Target: acyl carrier protein homolog from *Mycoplasmopsis pulmonis*, MAIKEWIITQLSKLTKNKITEESLFSEIGIDSLDLVEHVSDLEQHFDIEISDEELLNIKKVNDIIVLIEQKSK

Starting binder, a nanobody: QVQLQESGGGLVQAGGSLRLSCAASGGTGDYLAIGWFRQAPGKEREFVAASILNSDSTYYADSVRGRFTISRDNAKNTVYLEMNSLKPEDTAVYYCAAGIMRSRRYPSDFSVHFWGQGTQVTVSS

Here is the predicted structure of the unmutated complex.
Amino acid sequence: MAIKEWIITQLSKLTKNKITEESLFSEIGIDSLDLVEHVSDLEQHFDIEISDEELLNIKKVNDIIVLIEQKSK
Amino acid sequence: QVQLQESGGGLVQAGGSLRLSCAASGGTGDYLAIGWFRQAPGKEREFVAASILNSDSTYYADSVRGRFTISRDNAKNTVYLEMNSLKPEDTAVYYCAAGIMRSRRYPSDFSVHFWGQGTQVTVSS
Repeated sequence: MAIKEWIITQLSKLTKNKITEESLFSEIGIDSLDLVEHVSDLEQHFDIEISDEELLNIKKVNDIIVLIEQKSK
Repeated sequence: QVQLQESGGGLVQAGGSLRLSCAASGGTGDYLAIGWFRQAPGKEREFVAASILNSDSTYYADSVRGRFTISRDNAKNTVYLEMNSLKPEDTAVYYCAAGIMRSRRYPSDFSVHFWGQGTQVTVSS
């Protein structure tokens, strides 16, 4: 399973809405605390660190995908 | 640049009520949560309450739960702390704070990026 598909699958557990990489978190019912707690799970899984500045720039699902790909290189 | 300005502090008798306001201006994308901390003389600054932006979620320290209510007026970009059943132990400087809340289980893990100047609340017996 591609990393993108895996991330979308994990995020789908947080909402009843159908999501894509272009989905905005504000529109699919995922608040910032839900998002930050999920990102913490990803940090532990991938052994990476995501800064507060990087968290502030996450607006849509693709932003997380790009960030993880950058940090996992 | 985010600026936070508190108002509404003052002297009140025990059992009384007070409402604090915090007007926020600047950088609308520079924080995800806004709330209140307080610092009593000789003590560490401690978490009081927080509101998650773009959400109905609110969080409170155990010492104020049931007595204090945080709310927002998004049109005015203002956050309020309604304090009821005040006790002398609530005497402190109250600071508006904006940043990122990292855990719903541990609300005191609020990562504060911006502080207000503070407003004094004094509760007499």

Every structure and every binding effect described here is computed, not measured. Residues are numbered sequentially along each chain shown.

## Trial 1: Ile52 and Arg102

The first trial puts alanine in place of Ile52 and histidine in place of Arg102. In the starting nanobody, Ile52 sits in CDR2 and rests against the target's Leu33. Arg102, in CDR3, packs against the target's Val36 and forms a salt bridge with its Asp52.

When this pair is introduced into the current lead, predicted binding to the target is weakened. The starting design stays the lead. The model offers no reliable placement for the mutant, so there are no new contacts to read. A likely reason is that alanine offers less greasy surface to Leu33, while histidine, mostly uncharged at neutral pH, is a poorer partner for Asp52. The trial can't separate the two.

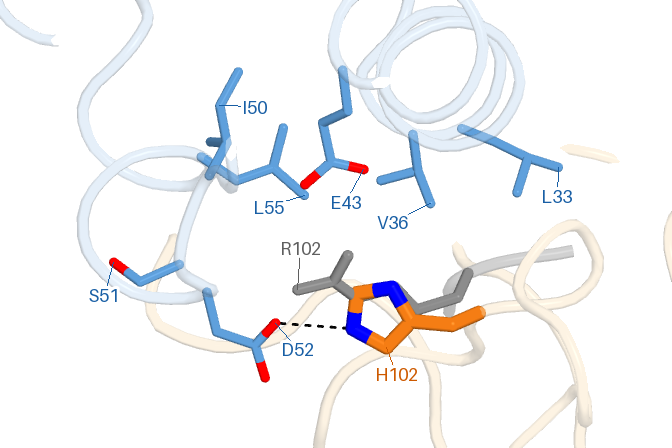
Histidine in place of Arg102, with the old side chain in gray, the new one in orange and target residues in blue, including Val36, Asp52 and Leu55. The close-ups each come from a single predicted structure, whose polar contacts are dashed; the text counts only contacts that most of the models share.

## Trial 2: Tyr31 and Ser55

Here leucine takes the place of Tyr31 and lysine the place of Ser55. Tyr31, in CDR1, makes only slight contact with the target's Leu56. Ser55, in CDR2, sits against the target's Asp31 and hydrogen-bonds to it.

The two mutations together appear detrimental to binding in the predictions, and neither is kept. The mutant's position on the target is too uncertain to describe. Charge alone doesn't explain the result, since a lysine near Asp31 could in principle be attractive. The longer side chain may simply suit this spot less well than a small serine, but that is a guess.

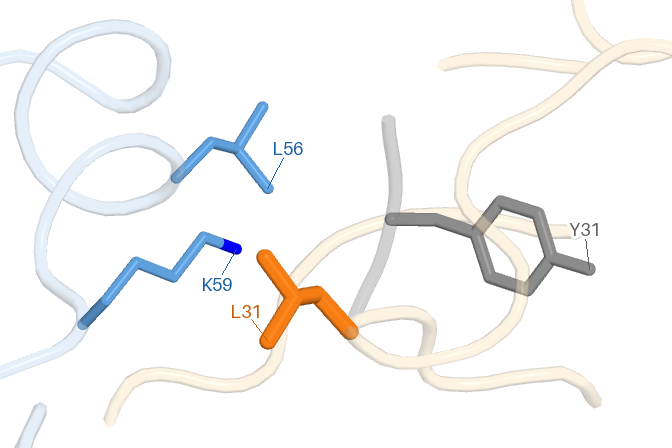
Leucine in place of Tyr31, laid onto the earlier design's pose, with the target's Leu56 and Lys59.

## Trial 3: Tyr31 and Arg102

Position 31 now receives tryptophan, and lysine stands in place of Arg102. As before, Tyr31 only grazes the target's Leu56, while Arg102 packs on Val36 and pairs with Asp52.

The entry for this double mutant lists its predicted effect on binding as null, or close to it, so the current lead is unchanged. The contacts, however, do change. Trp31 packs on the target's Phe25, Leu35, Val39, Leu55 and Ile58, and its side chain hydrogen-bonds to the backbone of Ile58. Lys102 keeps the salt bridge with Asp52 but loses the packing on Val36.

The whole pose shifts, too. Leu32 no longer packs on the target's Ser32, Tyr59 leaves Leu33, and Arg104 loses its backbone hydrogen bond to Glu37. The likely reading is that the gains and losses roughly cancel.

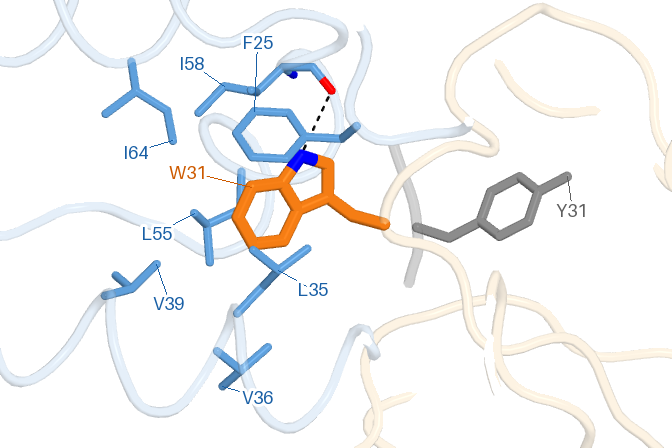
Tryptophan in place of Tyr31, with the old binder laid onto the new pose and the target's Phe25, Leu35, Val39, Leu55 and Ile58 among the residues drawn.

## Trial 4: Ile52 and Arg102

This trial places phenylalanine at Ile52 and asparagine at Arg102. The starting contacts are the familiar ones: Ile52 against the target's Leu33, and Arg102 against Val36 and in a salt bridge with Asp52.

If we introduce this pair, what we expect to see is looser binding, and the lead stays as it was. No dependable pose emerges for the mutant. Asparagine is polar but uncharged, so it can't replace the salt bridge with Asp52, which probably contributes to the loss. Whether the larger phenylalanine also hurts is not isolated.

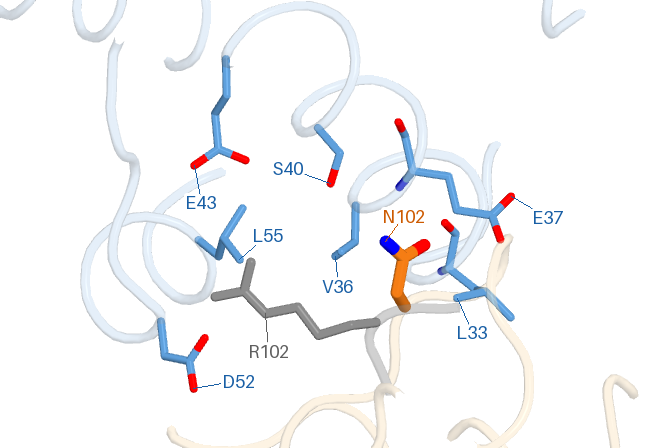
Asparagine in place of Arg102, laid onto the earlier design's pose, with the target's Val36, Glu37, Asp52 and Leu55 among the residues drawn.

## Trial 5: Gly29 and Arg104

Phenylalanine replaces Gly29, and isoleucine replaces Arg104. Gly29, in CDR1, lies lightly near the target's Leu56. Arg104, in CDR3, is much busier: it packs on the target's Leu33 and Glu37, forms salt bridges with Asp34 and Glu37, and makes a backbone hydrogen bond to Glu37.

This mutant is classed as affinity-reducing by prediction, and the lead does not change. Its placement is unresolved, so no replacement contacts can be named. Isoleucine carries no charge, which probably matters beside two acidic target residues. The bulk added at position 29 may play a part as well.

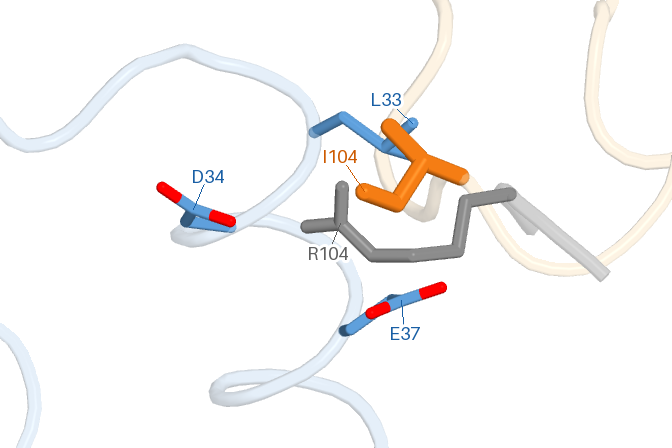
Isoleucine in place of Arg104, laid onto the earlier design's pose, with the target's Leu33, Asp34 and Glu37.

## Trial 6: Leu53 and Met101

Tryptophan goes in at Leu53, in CDR2, and proline at Met101, in CDR3. Leu53 has no steady contact with the target, while Met101 packs on the target's Leu33.

When both are introduced into the current lead, predicted binding to the target is improved. Both mutations are carried forward. Trp53 still finds no steady contact, and Pro101 keeps the packing on Leu33. Elsewhere, Ile52 now packs on the target's Asp31, and Arg104 gains a salt bridge with that same residue. Arg104 loses its packing on Glu37, and Ser111 loses a hydrogen bond to Asp52. These mixed changes don't show which mutation helps, or clearly why.

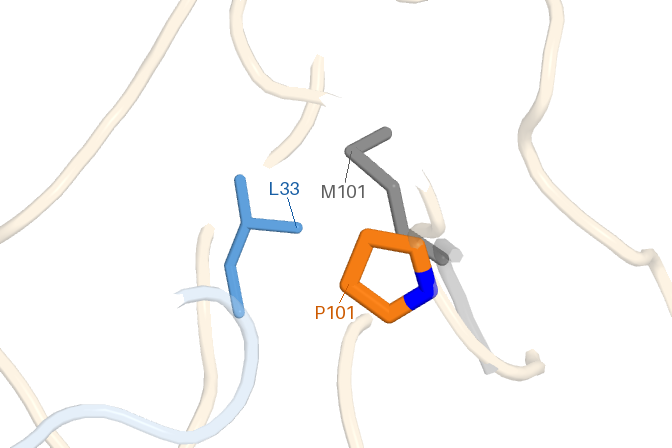
Proline in place of Met101, with the target's Leu33.

## Trial 7: Leu32 and His113

Glycine now stands in place of Leu32, and asparagine in place of His113. Leu32, in CDR1, packs on the target's Ser32 and Leu56. His113, in CDR3, both packs on and hydrogen-bonds to the target's Asp52.

Together these mutations appear strongly detrimental to binding, as modelled, and the lead from Trial 6 stands. The mutant can't be placed with confidence. Glycine has no side chain to cover Leu56, so lost hydrophobic contact is a plausible cause. The share owed to asparagine at 113 is unknown.

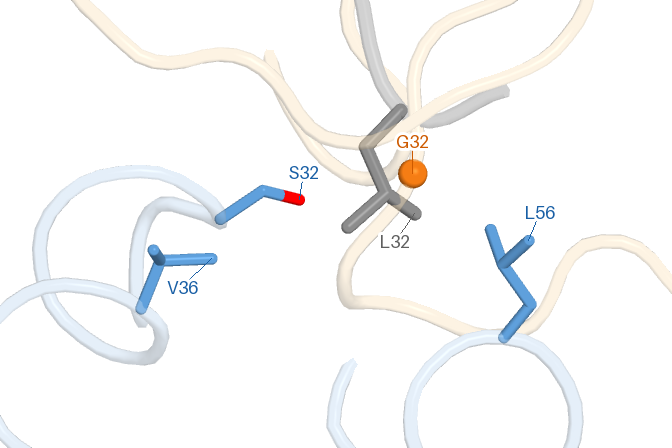
Glycine in place of Leu32, with the target's Ser32, Val36 and Leu56.

## Trial 8: Ser55 and Ser103

Lysine returns at Ser55, this time alongside histidine in place of Ser103. In the current lead, Ser55 touches the target's Asp31 only lightly, and Ser103, in CDR3, makes similarly faint contact with Leu33 and Glu37.

The entry for this pair lists its predicted effect on binding as highly unfavorable, and neither mutation is adopted. The model gives no trustworthy view of the new interface. Both changes swap a small side chain for a larger one, which may be poorly tolerated here, though the contacts themselves don't explain so large a drop.

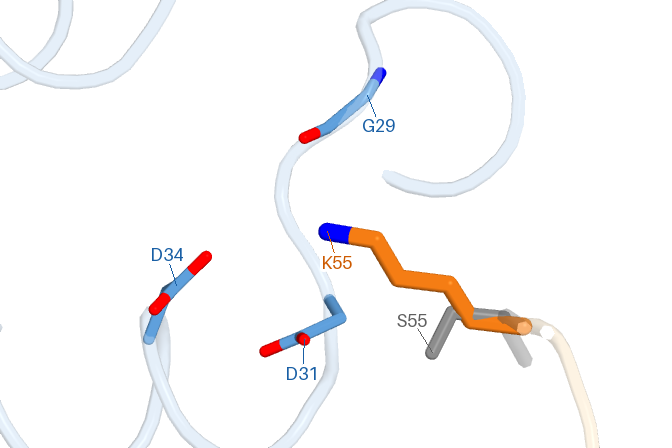
Lysine in place of Ser55, laid onto the earlier design's pose, with the target's Gly29, Asp31 and Asp34.

## Trial 9: Asn54 and Tyr106

Tryptophan takes the place of Asn54, in CDR2, and asparagine the place of Tyr106, in CDR3. Asn54 hydrogen-bonds to the target's Ser32, both to its side chain and to its backbone. Tyr106 has no steady contact.

If we introduce this pair, what we expect to see is much tighter binding. Both mutations join the lead. Trp54 packs on the target's Phe25, Ser26, Asp31, Ser32 and Leu35, while Asn106 still touches nothing steadily. Leu32 and Trp53 also gain backbone hydrogen bonds to Ser32, though Ile52 loses its packing on Leu33.

The broad aromatic surface of Trp54, set partly against Phe25 and Leu35, is the likeliest source of the gain, although the pair was never split.

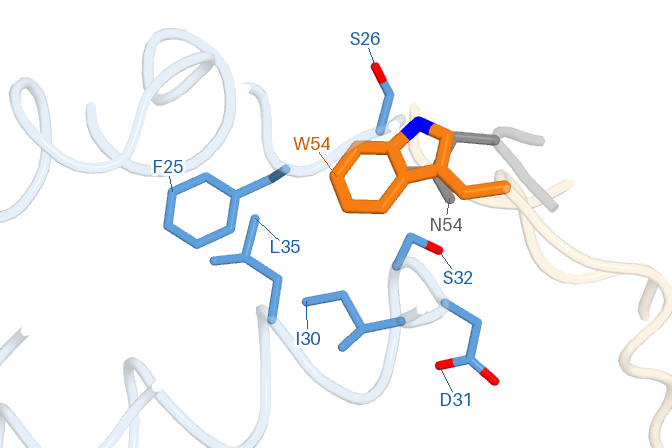
Tryptophan in place of Asn54, with the target's Phe25, Ser26, Asp31, Ser32 and Leu35 among the residues drawn.

## Trial 10: Trp54 and Ser111

Glycine replaces Trp54, and arginine replaces Ser111. Trp54 covers the target's Phe25, Ser26, Asp31, Ser32 and Leu35. Ser111, in CDR3, lies just within reach of Asp52.

This mutant is classed as strongly affinity-reducing by prediction, so the lead keeps its tryptophan and serine. Gly54 makes no steady contact with the target. Arg111, by contrast, packs on Asp52 and forms a salt bridge with it. Ile52 returns to Leu33, while Ile100 loses its packing on Leu55. The new salt bridge evidently doesn't make up for the rest, and the lost aromatic surface is the probable reason.

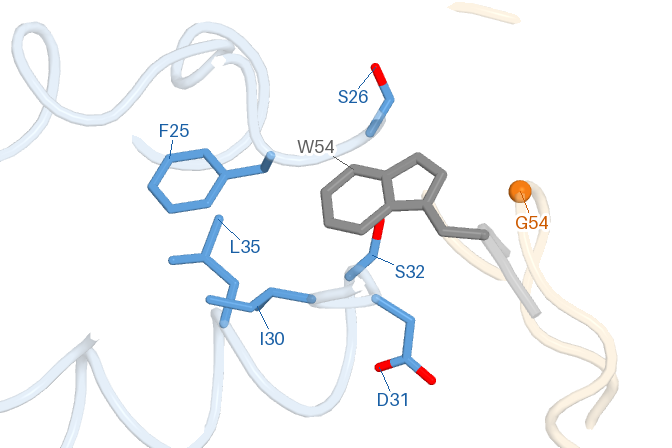
Glycine in place of Trp54, with the target's Phe25, Ser26, Asp31, Ser32 and Leu35 among the residues drawn.

## Trial 11: Gly29 and Asp30

Two neighbors in CDR1 change: lysine in place of Gly29 and asparagine in place of Asp30. Gly29 brushes the target's Leu56 and Lys59, and Asp30 brushes Leu56.

When the pair is introduced into the current lead, predicted binding to the target is weakened, and both positions revert. The listed contacts are the same as before, so they don't account for the result. One possibility is charge: both mutations make this edge of the binder more positive, close to the target's positively charged Lys59.

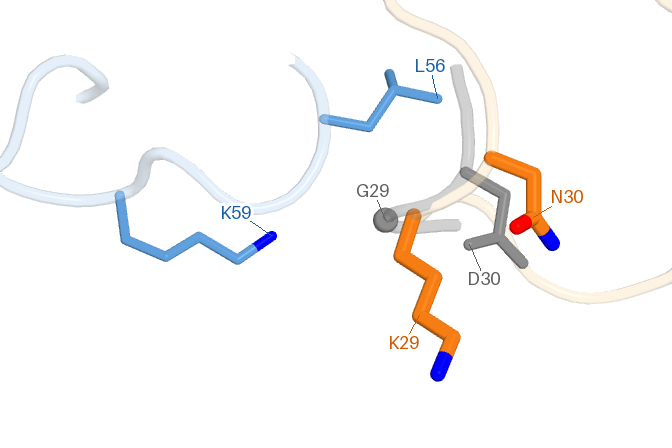
Lysine in place of Gly29 and asparagine in place of Asp30, with the target's Leu56 and Lys59.

## Trial 12: Leu32 and Arg102

Phenylalanine stands in for Leu32, and glutamate for Arg102. Leu32 packs on the target's Ser32 and Leu56, and its backbone hydrogen-bonds to Ser32. Arg102 holds a salt bridge with Asp52.

The two mutations appear severely detrimental to predicted binding, and the lead is unchanged. No convincing pose is available. Glutamate reverses the charge facing Asp52, so repulsion probably replaces attraction there. The effect of phenylalanine at 32 can't be judged separately.

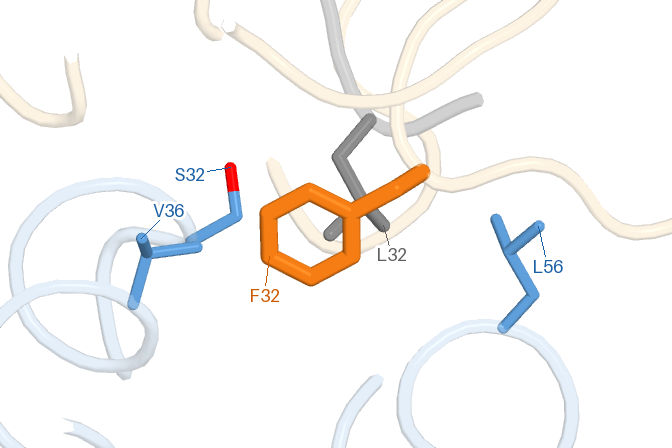
Phenylalanine in place of Leu32, with the target's Ser32, Val36 and Leu56.

## Trial 13: Gly29 and Ile100

Tyrosine goes in at Gly29 and valine at Ile100. Gly29 makes slight contact with the target's Leu56 and Lys59. Ile100, in CDR3, packs on Val36, Asp52, Leu55 and Leu56.

The entry for this pair lists its expected effect on binding as strongly unfavorable. The lead stays in place. Where the mutant would sit remains unclear. Valine is a little smaller than isoleucine and may fill this hydrophobic site less well, but tyrosine at 29 could be equally responsible.

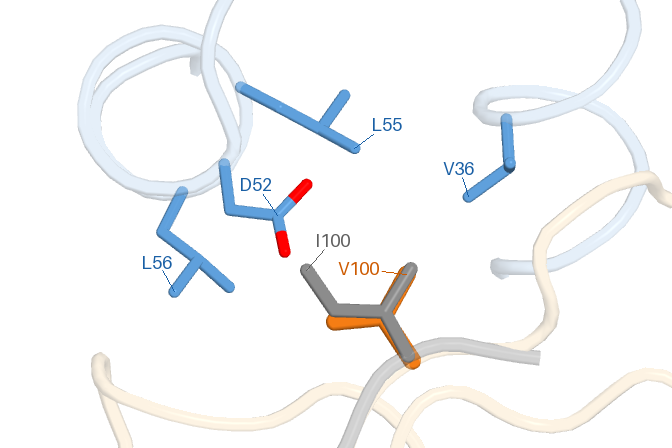
Valine in place of Ile100, laid onto the earlier design's pose, with the target's Val36, Asp52, Leu55 and Leu56.

## Trial 14: Trp53 and Tyr59

Leucine is introduced twice in CDR2, in place of Trp53 and in place of Tyr59. The first restores the starting residue. Trp53 meets the target's Ser32 through backbone hydrogen bonds, and Tyr59 packs on Leu33.

If we introduce both, what the model leads us to expect is tighter binding, so both are carried forward. Leu53 keeps the same backbone hydrogen bonds to Ser32, which fits with their not depending on the tryptophan side chain. Leu59 touches Leu33 only faintly, but Ile52 packs on Leu33 again. Arg104 loses its salt bridge with Glu37. Nothing in these contacts clearly explains the improvement.

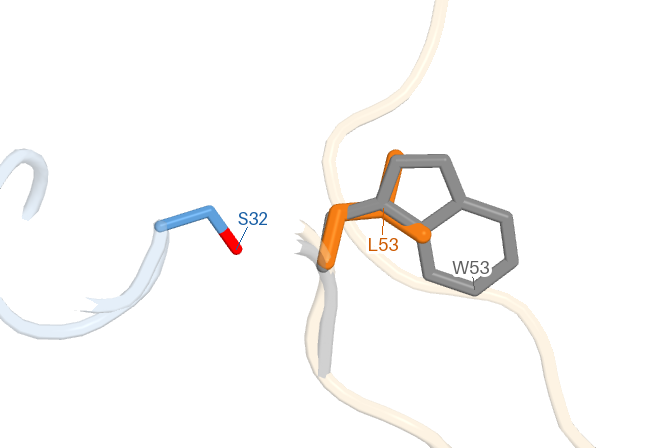
Leucine in place of Trp53, with the target's Ser32.

## Trial 15: Gly29 and Ile100

Arginine replaces Gly29, and leucine replaces Ile100. Gly29 still grazes the target's Leu56 and Lys59, and Ile100 still packs on Val36, Asp52, Leu55 and Leu56.

This mutant is classed as strongly affinity-reducing by prediction, and the lead stands. Arg29 packs on Lys59, placing two positive charges close together. Leu100 keeps Asp52 and Leu56 but loses Val36 and Leu55. Like-charge repulsion and the reduced hydrophobic contact are both plausible causes, and the trial can't apportion them.

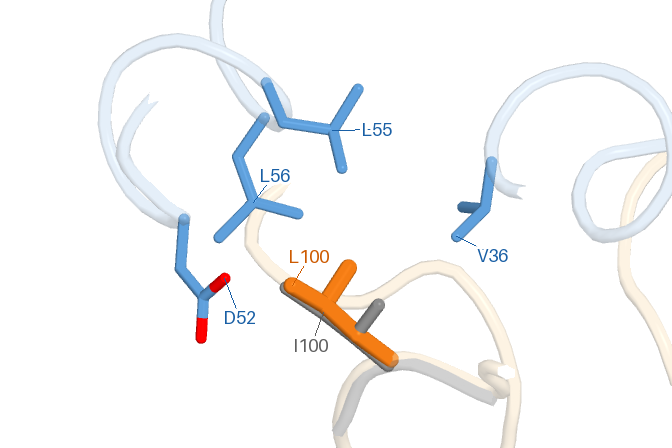
Leucine in place of Ile100, with the target's Val36, Asp52, Leu55 and Leu56.

## Trial 16: Leu32 and Ser111

Lysine takes the place of Leu32, and tyrosine the place of Ser111. Leu32 now packs on the target's Ser32, Leu55 and Leu56, with a backbone hydrogen bond to Ser32. Ser111 barely reaches Asp52.

When this pair enters the current lead, predicted binding to the target is greatly weakened, and neither mutation stays. The mutant has no well-defined pose. A charged lysine is a poor match for the two target leucines, which likely contributes. Tyrosine at 111 remains untested by itself.

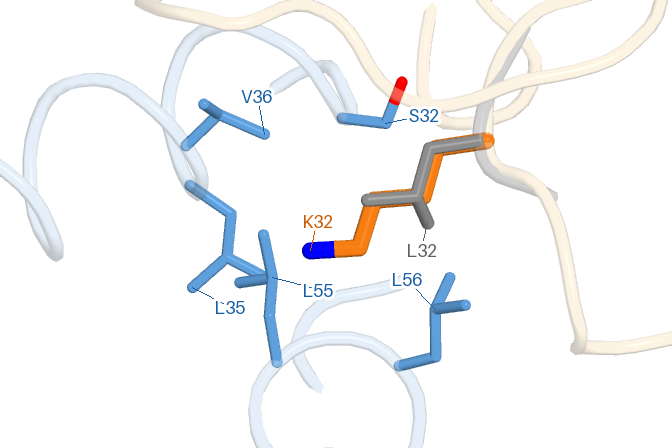
Lysine in place of Leu32, laid onto the earlier design's pose, with the target's Ser32, Leu55 and Leu56 among the residues drawn.

## Trial 17: Asp30 and Leu53

Asparagine returns in place of Asp30, now with isoleucine in place of Leu53. Asp30 lightly touches the target's Leu56, while Leu53 makes backbone hydrogen bonds to Ser32.

Together the mutations appear detrimental to binding, according to the predictions, and the lead is kept. Asn30 has the same faint contact as before. Ile53 packs on Ser32 and retains a backbone-to-backbone hydrogen bond, but the other backbone hydrogen bond to Ser32 is gone. That loss may matter, as may the loss of negative charge at position 30.

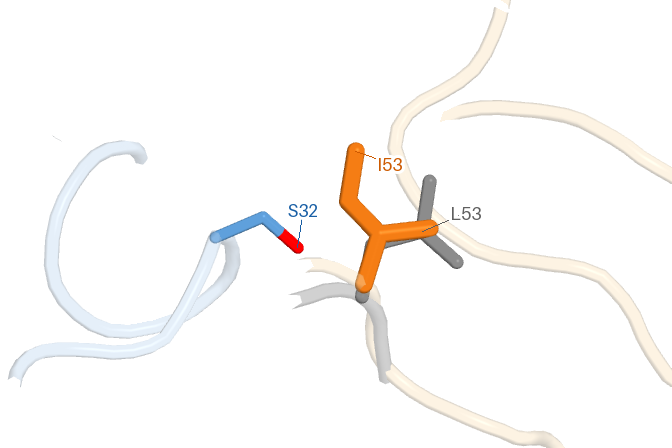
Isoleucine in place of Leu53, with the target's Ser32.

## Trial 18: Leu32 and Trp54

Threonine replaces Leu32, and tyrosine replaces Trp54. Leu32 packs on the target's Ser32, Leu55 and Leu56 and makes a backbone hydrogen bond to Ser32. Trp54 packs on Phe25, Ser26, Asp31, Ser32 and Leu35.

The entry for this pair lists its predicted effect on binding as markedly unfavorable, and the lead doesn't move. The model can't settle the mutant's position. Threonine is smaller and more polar than leucine, and tyrosine has a smaller aromatic surface than tryptophan, so a loss of hydrophobic contact at either site would fit.

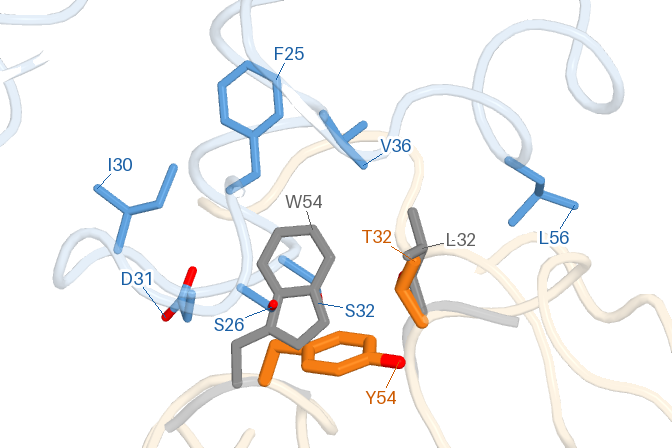
Tyrosine in place of Trp54 and threonine in place of Leu32, laid onto the earlier design's pose, with the target's Phe25, Asp31, Ser32 and Leu56 among the residues drawn.

## Trial 19: Ser57 and Arg104

Histidine goes in at Ser57, in CDR2, and phenylalanine at Arg104. Ser57 packs on the target's Asp31 and hydrogen-bonds to it. Arg104 forms salt bridges with Asp31 and Asp34 and packs on Leu33.

If we introduce this pair, the prediction is much looser binding, and both mutations are dropped. The mutant's contacts can't be assigned. Phenylalanine can't supply the positive charge that faces Asp31 and Asp34, which is a likely part of the problem. Histidine's contribution is unresolved.

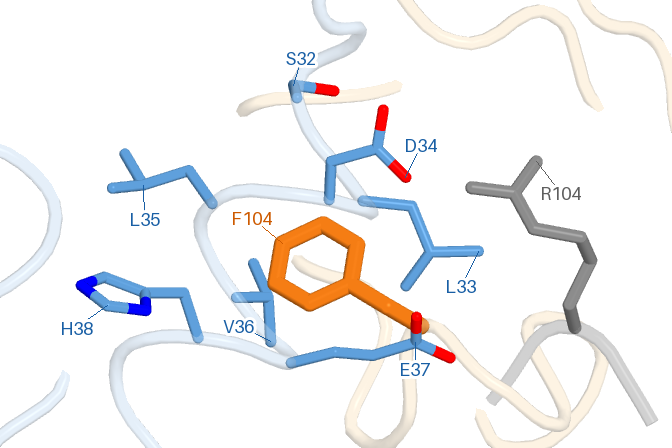
Phenylalanine in place of Arg104, laid onto the earlier design's pose, with the target's Leu33, Asp34 and Glu37 among the residues drawn.

## The final design

The lead from Trial 14 is the best of the run, and its predicted binding is far better than the starting nanobody's. It differs from the start by tryptophan in place of Asn54, leucine in place of Tyr59, proline in place of Met101 and asparagine in place of Tyr106.

Final binder: QVQLQESGGGLVQAGGSLRLSCAASGGTGDYLAIGWFRQAPGKEREFVAASILWSDSTLYADSVRGRFTISRDNAKNTVYLEMNSLKPEDTAVYYCAAGIPRSRRNPSDFSVHFWGQGTQVTVSS

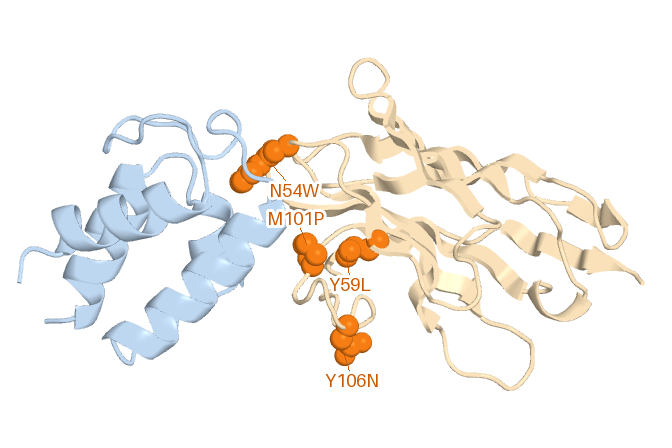
The whole final complex, with the target in pale blue, the binder in pale orange and the side chains that differ from the start as orange spheres.

## What this target wants from a binder

The predictions favor a binder that combines hydrophobic contact with well-placed positive charge. The clearest candidate for the first is a tryptophan at binder position 54, against the target's Phe25, Ser26, Asp31, Ser32 and Leu35. Its arrival accompanies a large gain, and replacing it with glycine or tyrosine accompanies large losses, though always with a second mutation present.

Leucine at 32 and isoleucine at 100 cover the target's Leu55 and Leu56, and Ile100 also reaches Val36. Glycine, phenylalanine, lysine and threonine all fare far worse at 32, as do valine and leucine at 100, again in pairs. Isoleucine at 52 looks preferable to alanine or phenylalanine, with the same caveat.

Two positions call for positive charge. At 102, facing Asp52, lysine is tolerated in a trial that ends level, while histidine, asparagine and glutamate appear only in losing pairs. At 104, near Asp31 and Asp34, arginine is favored over isoleucine or phenylalanine.

Small residues seem to suit the edges. Serine at 55 and 57 sits beside Asp31, and lysine at 55 loses in both of its trials. Glycine at 29 is favored over phenylalanine, tyrosine, lysine and arginine, and added positive charge there looks risky beside Lys59.

Some lessons stay open. Position 53 carries tryptophan in one improvement and returns to leucine in another, so its side chain has no clear verdict. The gains that came with proline at 101, leucine at 59 and asparagine at 106 were never separated from their partners. And a new contact isn't enough in itself: arginine at 111 gains a salt bridge with Asp52 in a pair that still loses badly once Trp54 is gone.